A binder for this site on an archaeal Trm112 family protein has to cover hydrophobic side chains, many of them on loops, while accommodating the charged residues and backbone polar groups among them. The starting point is a 67-residue minibinder that presents two helices and their connecting loop.

Target sequence: MCKLKYRLMDILACPMCRNFPLRLIVFSRDSRYSVKETMRCELYCSYHDGLIEQLKETNCKECYSFEITDGLLICQRCGRWYAIIDEIPIMLPDNFRDRKREREFVERWGDKIPPEILKTLSME

Starting binder: GELEEFFEFLPEALIAAPRVRLSPESMEELFEVAVRIVRRLASGREARRLIRIAREKFEELWRERQQ

Predicted starting complex, target first:
């Protein structure tokens, strides 16, 4: 079973508008005991929230020790958002979105969502 | 229909960064994401079909990015 790592944000784009990178907000993550091998990201480090070419050092050993369980992905180009629930980024097109579960997600994590983003989420 | 078209497109959307090198590990991570999304939407024969569609597209993209 593959676990969700920060490094996946170096690959993921918005499934609707193709914008890269997506903004990641982590609500919950697990720490694991051993980190065997790490690989530095090529373009974007979501752990340090910066472009690789602008970062002098990256703590990839620490980054790889985390497994993201819950969080939020935001496309800053089109404004769409995608929940991460139980390590799954729910990257679905608009017509397959489950608005009831999205409302529950926003209610559960509202205290961790920046106010400017929370306003945007509730409008959709 | 629309769901099949989405899962045929999803692998390409997930690998949008043009300069990111795709390791076998990264491909496995992306495929597992697609599988988990499929299983949230479908079960049984339909899930197997959608997973096959996504797998074939990931393999196509992998071959294209080898060079």
């Amino acid at each position: 079973m593959c676990k969700l790592k920060y490094r996946l944000m170096d690959i993921l784009a918005c499934p609707m508008c193709r914008n890269f990178p997506l903004r990641l907000i982590v609500f919950s993550r697990d720490s694991r005991y051993s980190v065997k091998e790490t690989m530095r990201c090529e373009l974007y480090c979501s752990y340090h929230d910066g472009l690789i070419e602008q970062l002098k050092e990256t703590n990839c050993k620490e980054c790889y020790s985390f497994e993201i369980t819950d969080g939020l992905l935001i496309c800053q180009r089109c404004g769409r958002w995608y929940a991460i629930i139980d390590e799954i980024p729910i990257m679905l097109p608009d017509n397959f979105r489950d608005r009831k579960r999205e409302r529950e997600f926003v209610e559960r994590w509202g205290d961790k969502i920046p106010p400017e983003i929370l306003k945007t989420l509730s409008m959709e | 229909g629309e769901l099949e078209e989405f899962f045929e497109f999803l692998p390409e959307a997930l690998i949008a960064a043009p300069r990111v090198r795709l390791s076998p590990e990264s491909m496995e991570e992306l495929f597992e994401v697609a599988v988990r999304i499929v299983r949230r939407l479908a079960s049984g024969r339909e899930a197997r079909r959608l997973i096959r569609i996504a797998r074939e597209k990931f393999e196509e993209l992998w071959r294209e990015r080898q060079q």

Every structure here is computed, and each gain, loss or tie is likewise an estimate, not a measurement. Each mutant is made from, and compared with, the best design so far, called the template. Edits are always to the binder.

## Mutant 1

Glutamine in place of Ser26 and leucine in place of Ile37 give a better predicted binder. Both lie in the second helix. Ser26 hydrogen-bonds to target Arg7; the longer glutamine bonds to that residue's backbone and packs against target Arg7 and Ile11. Leu37 extends the isoleucine's contact with target Leu92 to Ile90 and Met91. Either gain could contribute, and both edits enter the template.

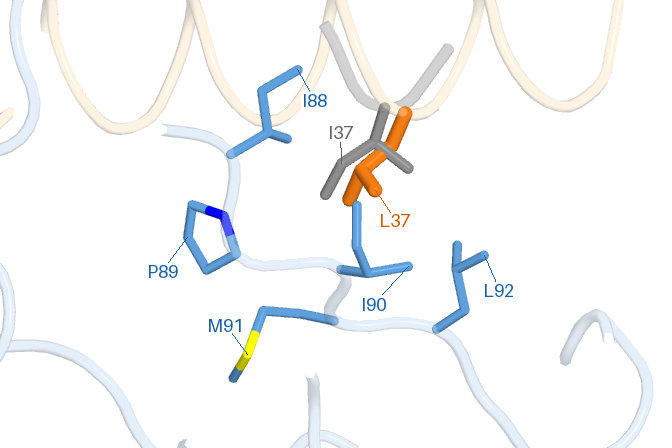
Leucine (orange) in place of Ile37 (gray), with target residues Ile88 to Leu92 (blue). In every panel, a dashed line is a polar contact in that particular model; the text goes by what most predictions agree on, which may be fewer bonds.

## Mutant 2

With glutamate in place of Pro18 and isoleucine in place of Val33, the design is more likely to bind, by the model. In the loop, Glu18 rests against target Phe20, where proline has no stable partner. Ile33 keeps valine's contact with target Pro89, and binder Arg19 gains a hydrogen bond to the backbone of target Asp10. A better-seated loop may be responsible. Both edits are kept.

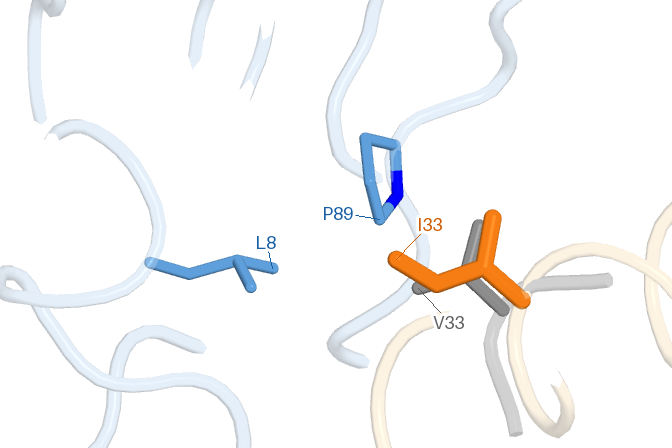
Isoleucine in place of Val33, with target Leu8 and Pro89.

## Mutant 3

Methionine in place of both Ile15 and Leu30 is strongly disfavored by the calculation. Met30 still touches target Ile11, but Met15 loses that contact. Binder Leu14 and Ala16 also lose their backbone hydrogen bonds to target Ala13 and Ile11, suggesting that the loop no longer lies properly along the target. The template stands.

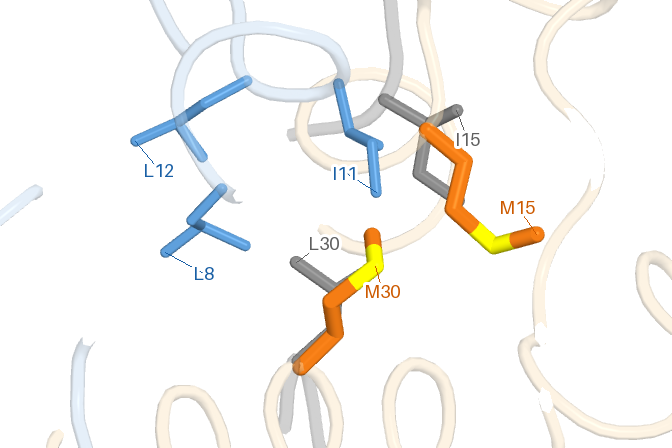
Methionine in place of Leu30 and Ile15, with target Leu8, Ile11 and Leu12.

## Mutant 4

Tyrosine in place of Ile15, with isoleucine in place of Arg19, makes a much poorer predicted binder. Tyr15 only grazes target Ile11, against which isoleucine packs. Ile19 meets target Phe20 and Leu43, but gives up arginine's salt bridges to target Asp10 and Glu42 and its hydrogen bond to the Asp10 backbone. The new nonpolar contact apparently cannot offset the combined losses.

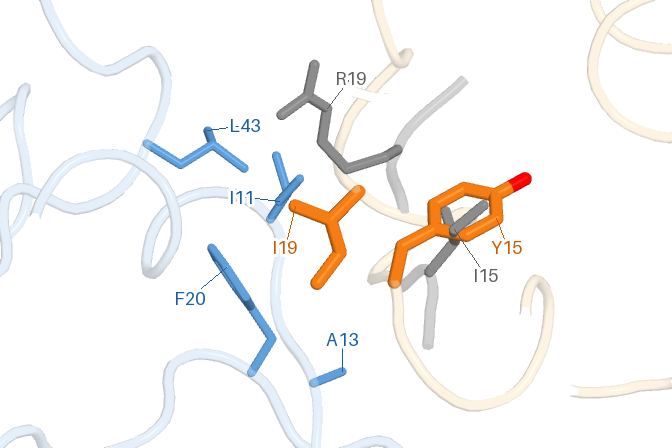
Isoleucine in place of Arg19 and tyrosine in place of Ile15, the old binder superimposed on the new pose, with target Ile11, Ala13, Phe20 and Leu43.

## Mutant 5

The mutant with tyrosine in place of Glu2 and leucine in place of Ile15 is predicted to bind more weakly. At the start of the first helix, Tyr2 retains contact with target Phe96 but lacks glutamate's hydrogen bond to target Asn95. Leu15 largely withdraws from target Ile11. Either loss could explain the decline.

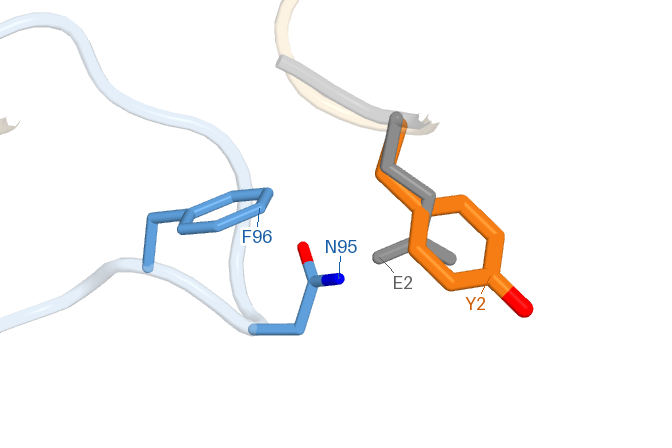
Tyrosine in place of Glu2, with target Asn95 and Phe96.

## Mutant 6

Glutamate in place of Leu3, together with proline in place of Ala13 and Leu22, is far inferior by the score. Charged Glu3 abandons the ring of target Phe96, and Pro13 loses alanine's contact with target Pro15, while Pro22 still meets target Ile11. Proline has no backbone NH and may also distort the end of the first helix.

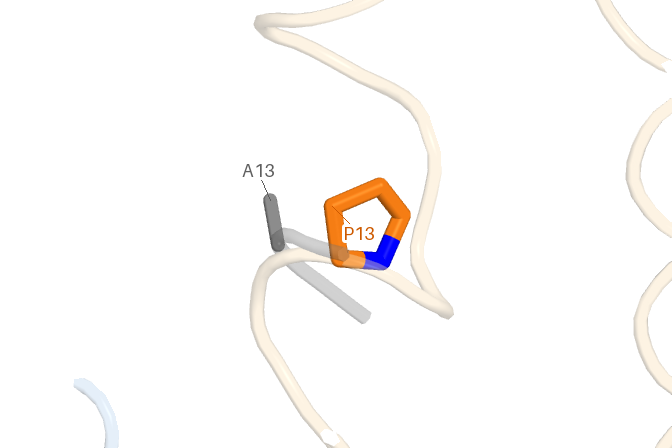
Proline in place of Ala13, with the old binder superimposed on the new pose.

## Mutant 7

Valine in place of Ala13 and asparagine in place of Arg19 yield a design predicted to bind more tightly. Val13 keeps the contact with target Pro15 and adds a backbone hydrogen bond to target Arg18. Asn19 loses both of arginine's salt bridges but preserves its bond to the backbone of target Asp10 and its packing on Ile11. The salt bridges thus seem dispensable in this combination, which becomes the template.

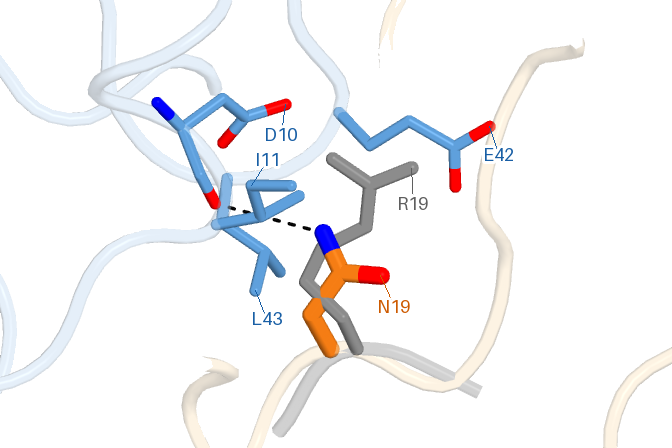
Asparagine in place of Arg19, with target Asp10, Ile11, Glu42 and Leu43.

## Mutant 8

Leucine in place of Ile15 and threonine in place of Ser23 leave the design less likely to bind, by the model. Leu15 keeps the template's backbone bond to target Arg18 and adds packing on target Ile11. Thr23, however, trades serine's hydrogen bond to target Arg7 for contact with Met39, and binder Glu18 and Asn19 lose their partners. The extra packing may come at the expense of the loop's fit.

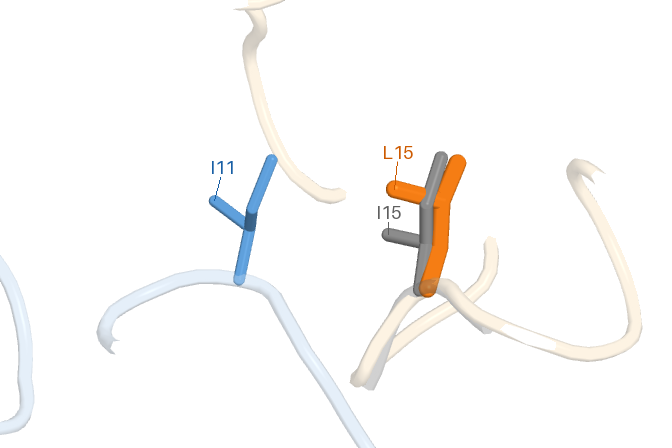
Leucine in place of Ile15, with target Ile11.

## Mutant 9

The calculation strongly disfavors phenylalanine in place of Leu14 combined with leucine in place of Ile15. Phe14 preserves leucine's backbone bond to target Ala13 and contact with Met91, and also reaches Leu12. Binder Glu18 and Asn19 again disengage. Since mutant 8 shares Leu15 and those losses, the steeper fall may reflect the ring's bulk, although the contacts do not establish this.

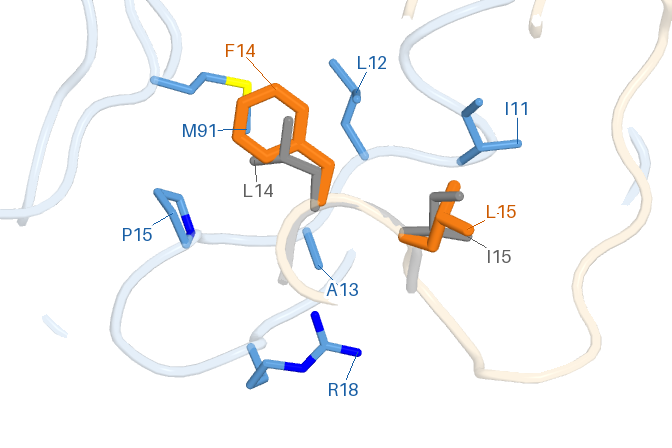
Phenylalanine in place of Leu14 and leucine in place of Ile15, with target Ile11, Leu12, Ala13 and Met91 among the surrounding residues.

## Mutant 10

A much poorer predicted binder results from leucine in place of both Phe6 and Glu18 and threonine in place of Arg36. The smaller Leu6 touches target Pro93 and Phe96 but no longer Leu92. Thr36 stays on target Ile88 without arginine's salt bridge to Asp86. Leu18 keeps the contact with target Phe20, yet binder Val13 and Asn19 lose their hydrogen bonds. With losses so scattered, no single edit can be blamed.

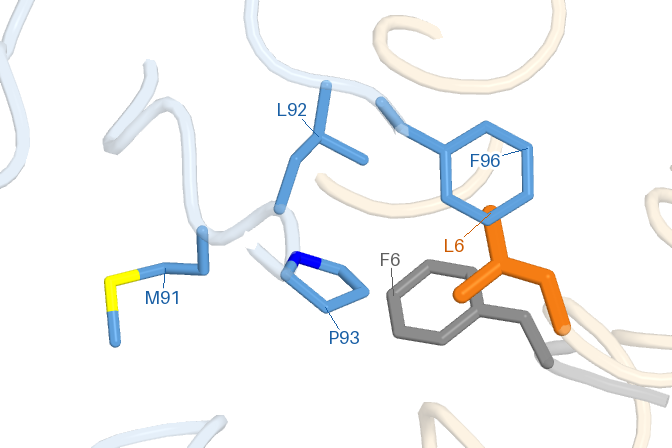
Leucine in place of Phe6, with target Met91, Leu92, Pro93 and Phe96.

## Mutant 11

With serine in place of Glu12 and tryptophan in place of Arg40, the mutant is predicted to bind far more weakly. Ser12 keeps the backbone bond to target Arg18. Trp40 removes a positive charge near target Arg101 and adds Ile85 to its contacts with Ile90 and Arg101, which looks favorable locally. Farther away, binder Ser23 and Gln26 lose hydrogen bonds to target Arg7, perhaps because the large ring shifts the second helix.

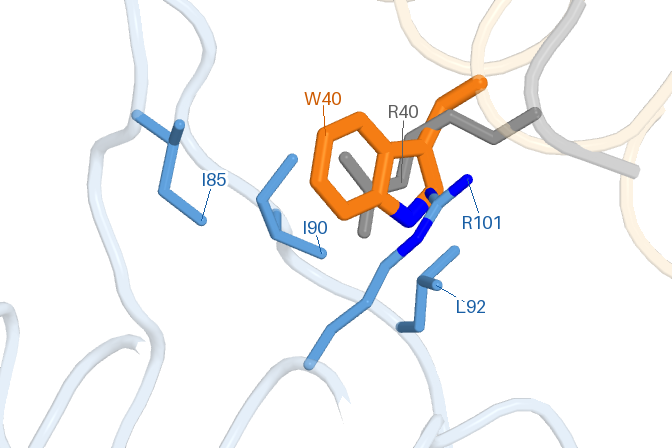
Tryptophan in place of Arg40, with target Ile85, Ile90, Leu92 and Arg101.

## Mutant 12

Valine in place of Leu3 and aspartate in place of Glu12 leave the design about level by the score. Val3 still packs against target Phe96, and the bond from position 12 to target Arg18 uses the binder's backbone, so shorter side chains appear sufficient. The template is unchanged.

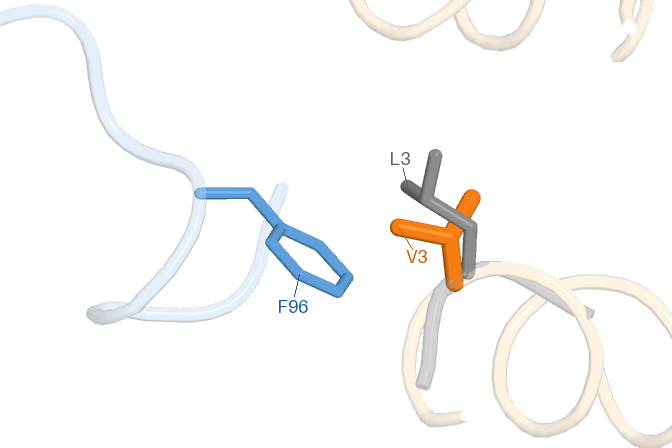
Valine in place of Leu3, with target Phe96.

## Mutant 13

Glycine in place of Ala17 and lysine in place of Gln26 make binding much less likely, by the model. Lys26 forfeits glutamine's hydrogen bonds to target Arg7 and sets a like charge beside it. Gly17 loses only a marginal contact with target Arg18, but may loosen the loop: binder Val13 and Ile15 both lose their backbone bonds to that arginine.

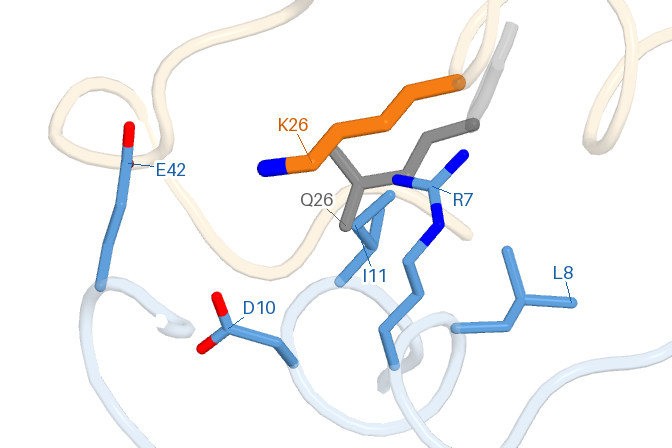
Lysine in place of Gln26, with target Arg7, Leu8, Asp10, Ile11 and Glu42.

## Mutant 14

Leucine in place of both Ala17 and Glu29 is inferior by the score. Leu17 gains target Phe20 and Leu43, while neighboring binder Glu18 and Asn19 lose their contacts. Leu29 packs against target Cys2, Leu4 and Leu8, but cannot supply glutamate's hydrogen bond to the backbone of target Lys5. Added hydrophobic surface seems a poor exchange for these bonds.

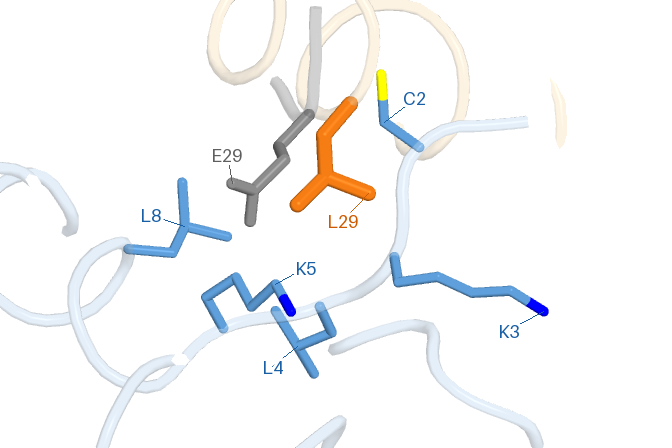
Leucine in place of Glu29, with target Cys2 to Lys5 and Leu8.

## Mutant 15

Leucine in place of Gln26, with methionine in place of Arg40, is disfavored by the calculation. Met40 keeps the contacts with target Ile90 and Arg101 without the like charge. Leu26 packs against target Arg7 and Ile11 but makes neither of glutamine's hydrogen bonds, and binder Ser23 and Asn19 lose theirs too. As in mutant 13, the bonds to target Arg7 appear valuable.

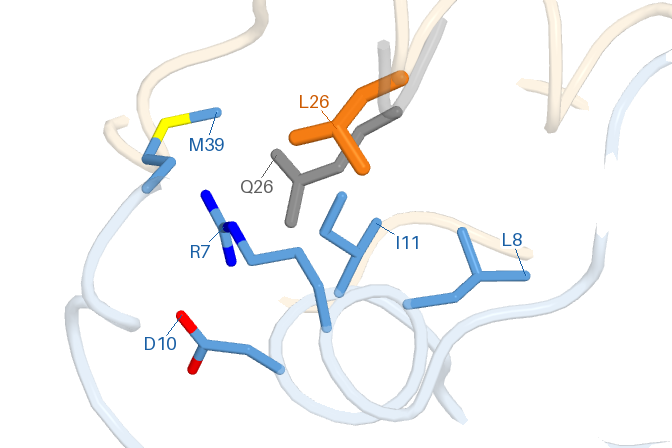
Leucine in place of Gln26, with target Arg7, Leu8, Asp10, Ile11 and Met39.

## Mutant 16

Valine in place of both Leu3 and Ile15, with alanine in place of Phe9, is superior by the score. Val3 retains target Phe96, Val15 retains the backbone bond to target Arg18, and position 9 has no lasting target contact before or after. Only a contact between binder Leu37 and target Met91 is added, so the interface explains little. Valine shares isoleucine's β-branching, which may preserve the loop's shape. All three edits enter the template.

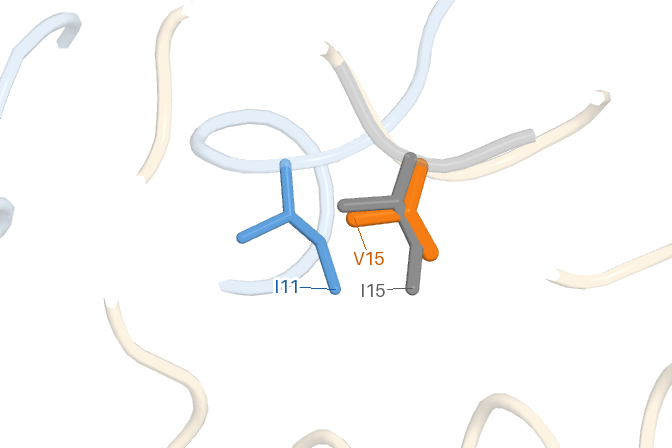
Valine in place of Ile15, with target Ile11.

## Mutant 17

Isoleucine in place of Leu14, proline in place of Ala16 and glutamate in place of Leu41 give a far poorer predicted binder. Ile14 loses target Met91 and the backbone bond to target Ala13. Pro16, lacking an NH, loses the backbone bond to target Ile11, as well as contact with Phe20. Glu41 exchanges packing on target Phe96 for a salt bridge to Arg101, which apparently cannot compensate for the broken backbone pairing.

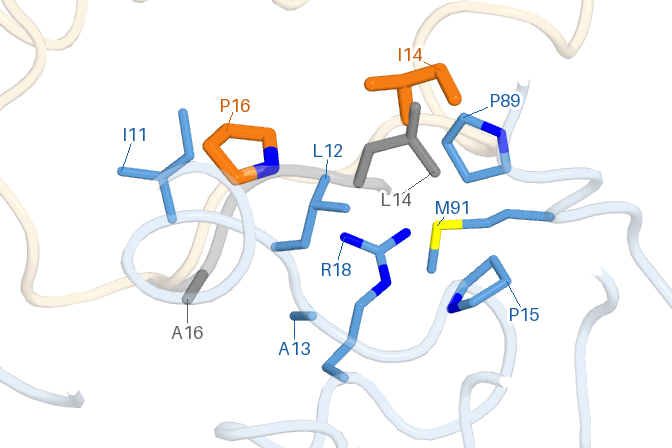
Isoleucine in place of Leu14 and proline in place of Ala16, with target Ile11, Leu12, Ala13 and Met91 among the surrounding residues.

## Mutant 18

Tryptophan in place of Val15, leucine in place of Glu18 and lysine in place of Asn19 render the design far less likely to bind, by the model. In the template these positions engage target Arg18, Phe20, Asp10 and Ile11. The mutant cannot be placed reliably on the target, so its contacts are unknown and any link to loop disruption is conjecture.

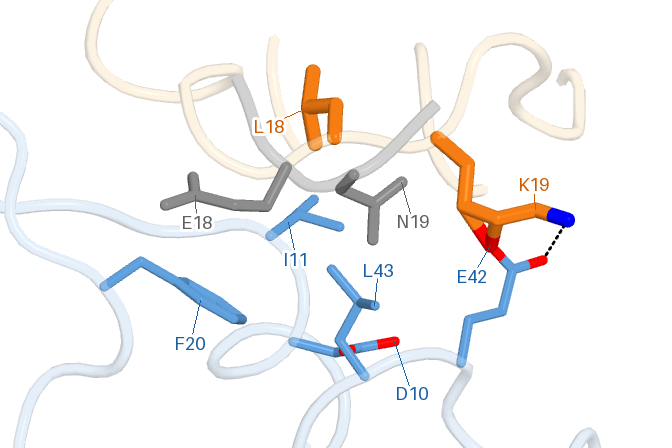
Lysine in place of Asn19 and leucine in place of Glu18, with target Asp10, Ile11, Phe20, Glu42 and Leu43.

## The resulting design

Mutant 16 is the best overall, a far better predicted binder than the starting design, with a confidently modelled interface. It carries Val3, Ala9, Val13, Val15, Glu18, Asn19, Gln26, Ile33 and Leu37.

Final binder: GEVEEFFEALPEVLVAAENVRLSPEQMEELFEIAVRLVRRLASGREARRLIRIAREKFEELWRERQQ

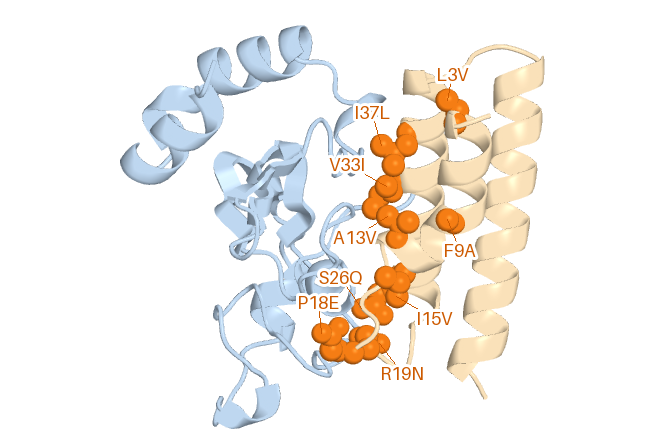
The final complex, with the target pale blue, the binder pale orange and side chains that differ from the start as orange spheres.

Because edits come in groups, individual preferences remain inferences. The predictions favor a binder whose residues 12 to 16 offer backbone hydrogen bonds to target Ile11, Ala13 and Arg18, with leucine at 14 and a compact β-branched residue at 15. They also favor polar partners for target backbone and side-chain groups: Asn19 for Asp10, Ser23 and Gln26 for Arg7, Glu29 for Lys5 and Glu2 for Asn95. Hydrophobic binder residues at 3, 6, 33, 37 and 41 cover target Pro89 to Pro93 and Phe96, while Leu22 and Leu30 cover target Ile11.

The calculations weigh against combinations that introduce proline at binder positions 13 or 16, large rings at 14, 15 or 40, a positive charge beside target Arg7, or acids where binder Leu3 or Leu41 meets target Phe96. Above all, they favor keeping the hydrogen bonds in and around the loop over trading them for more nonpolar contact.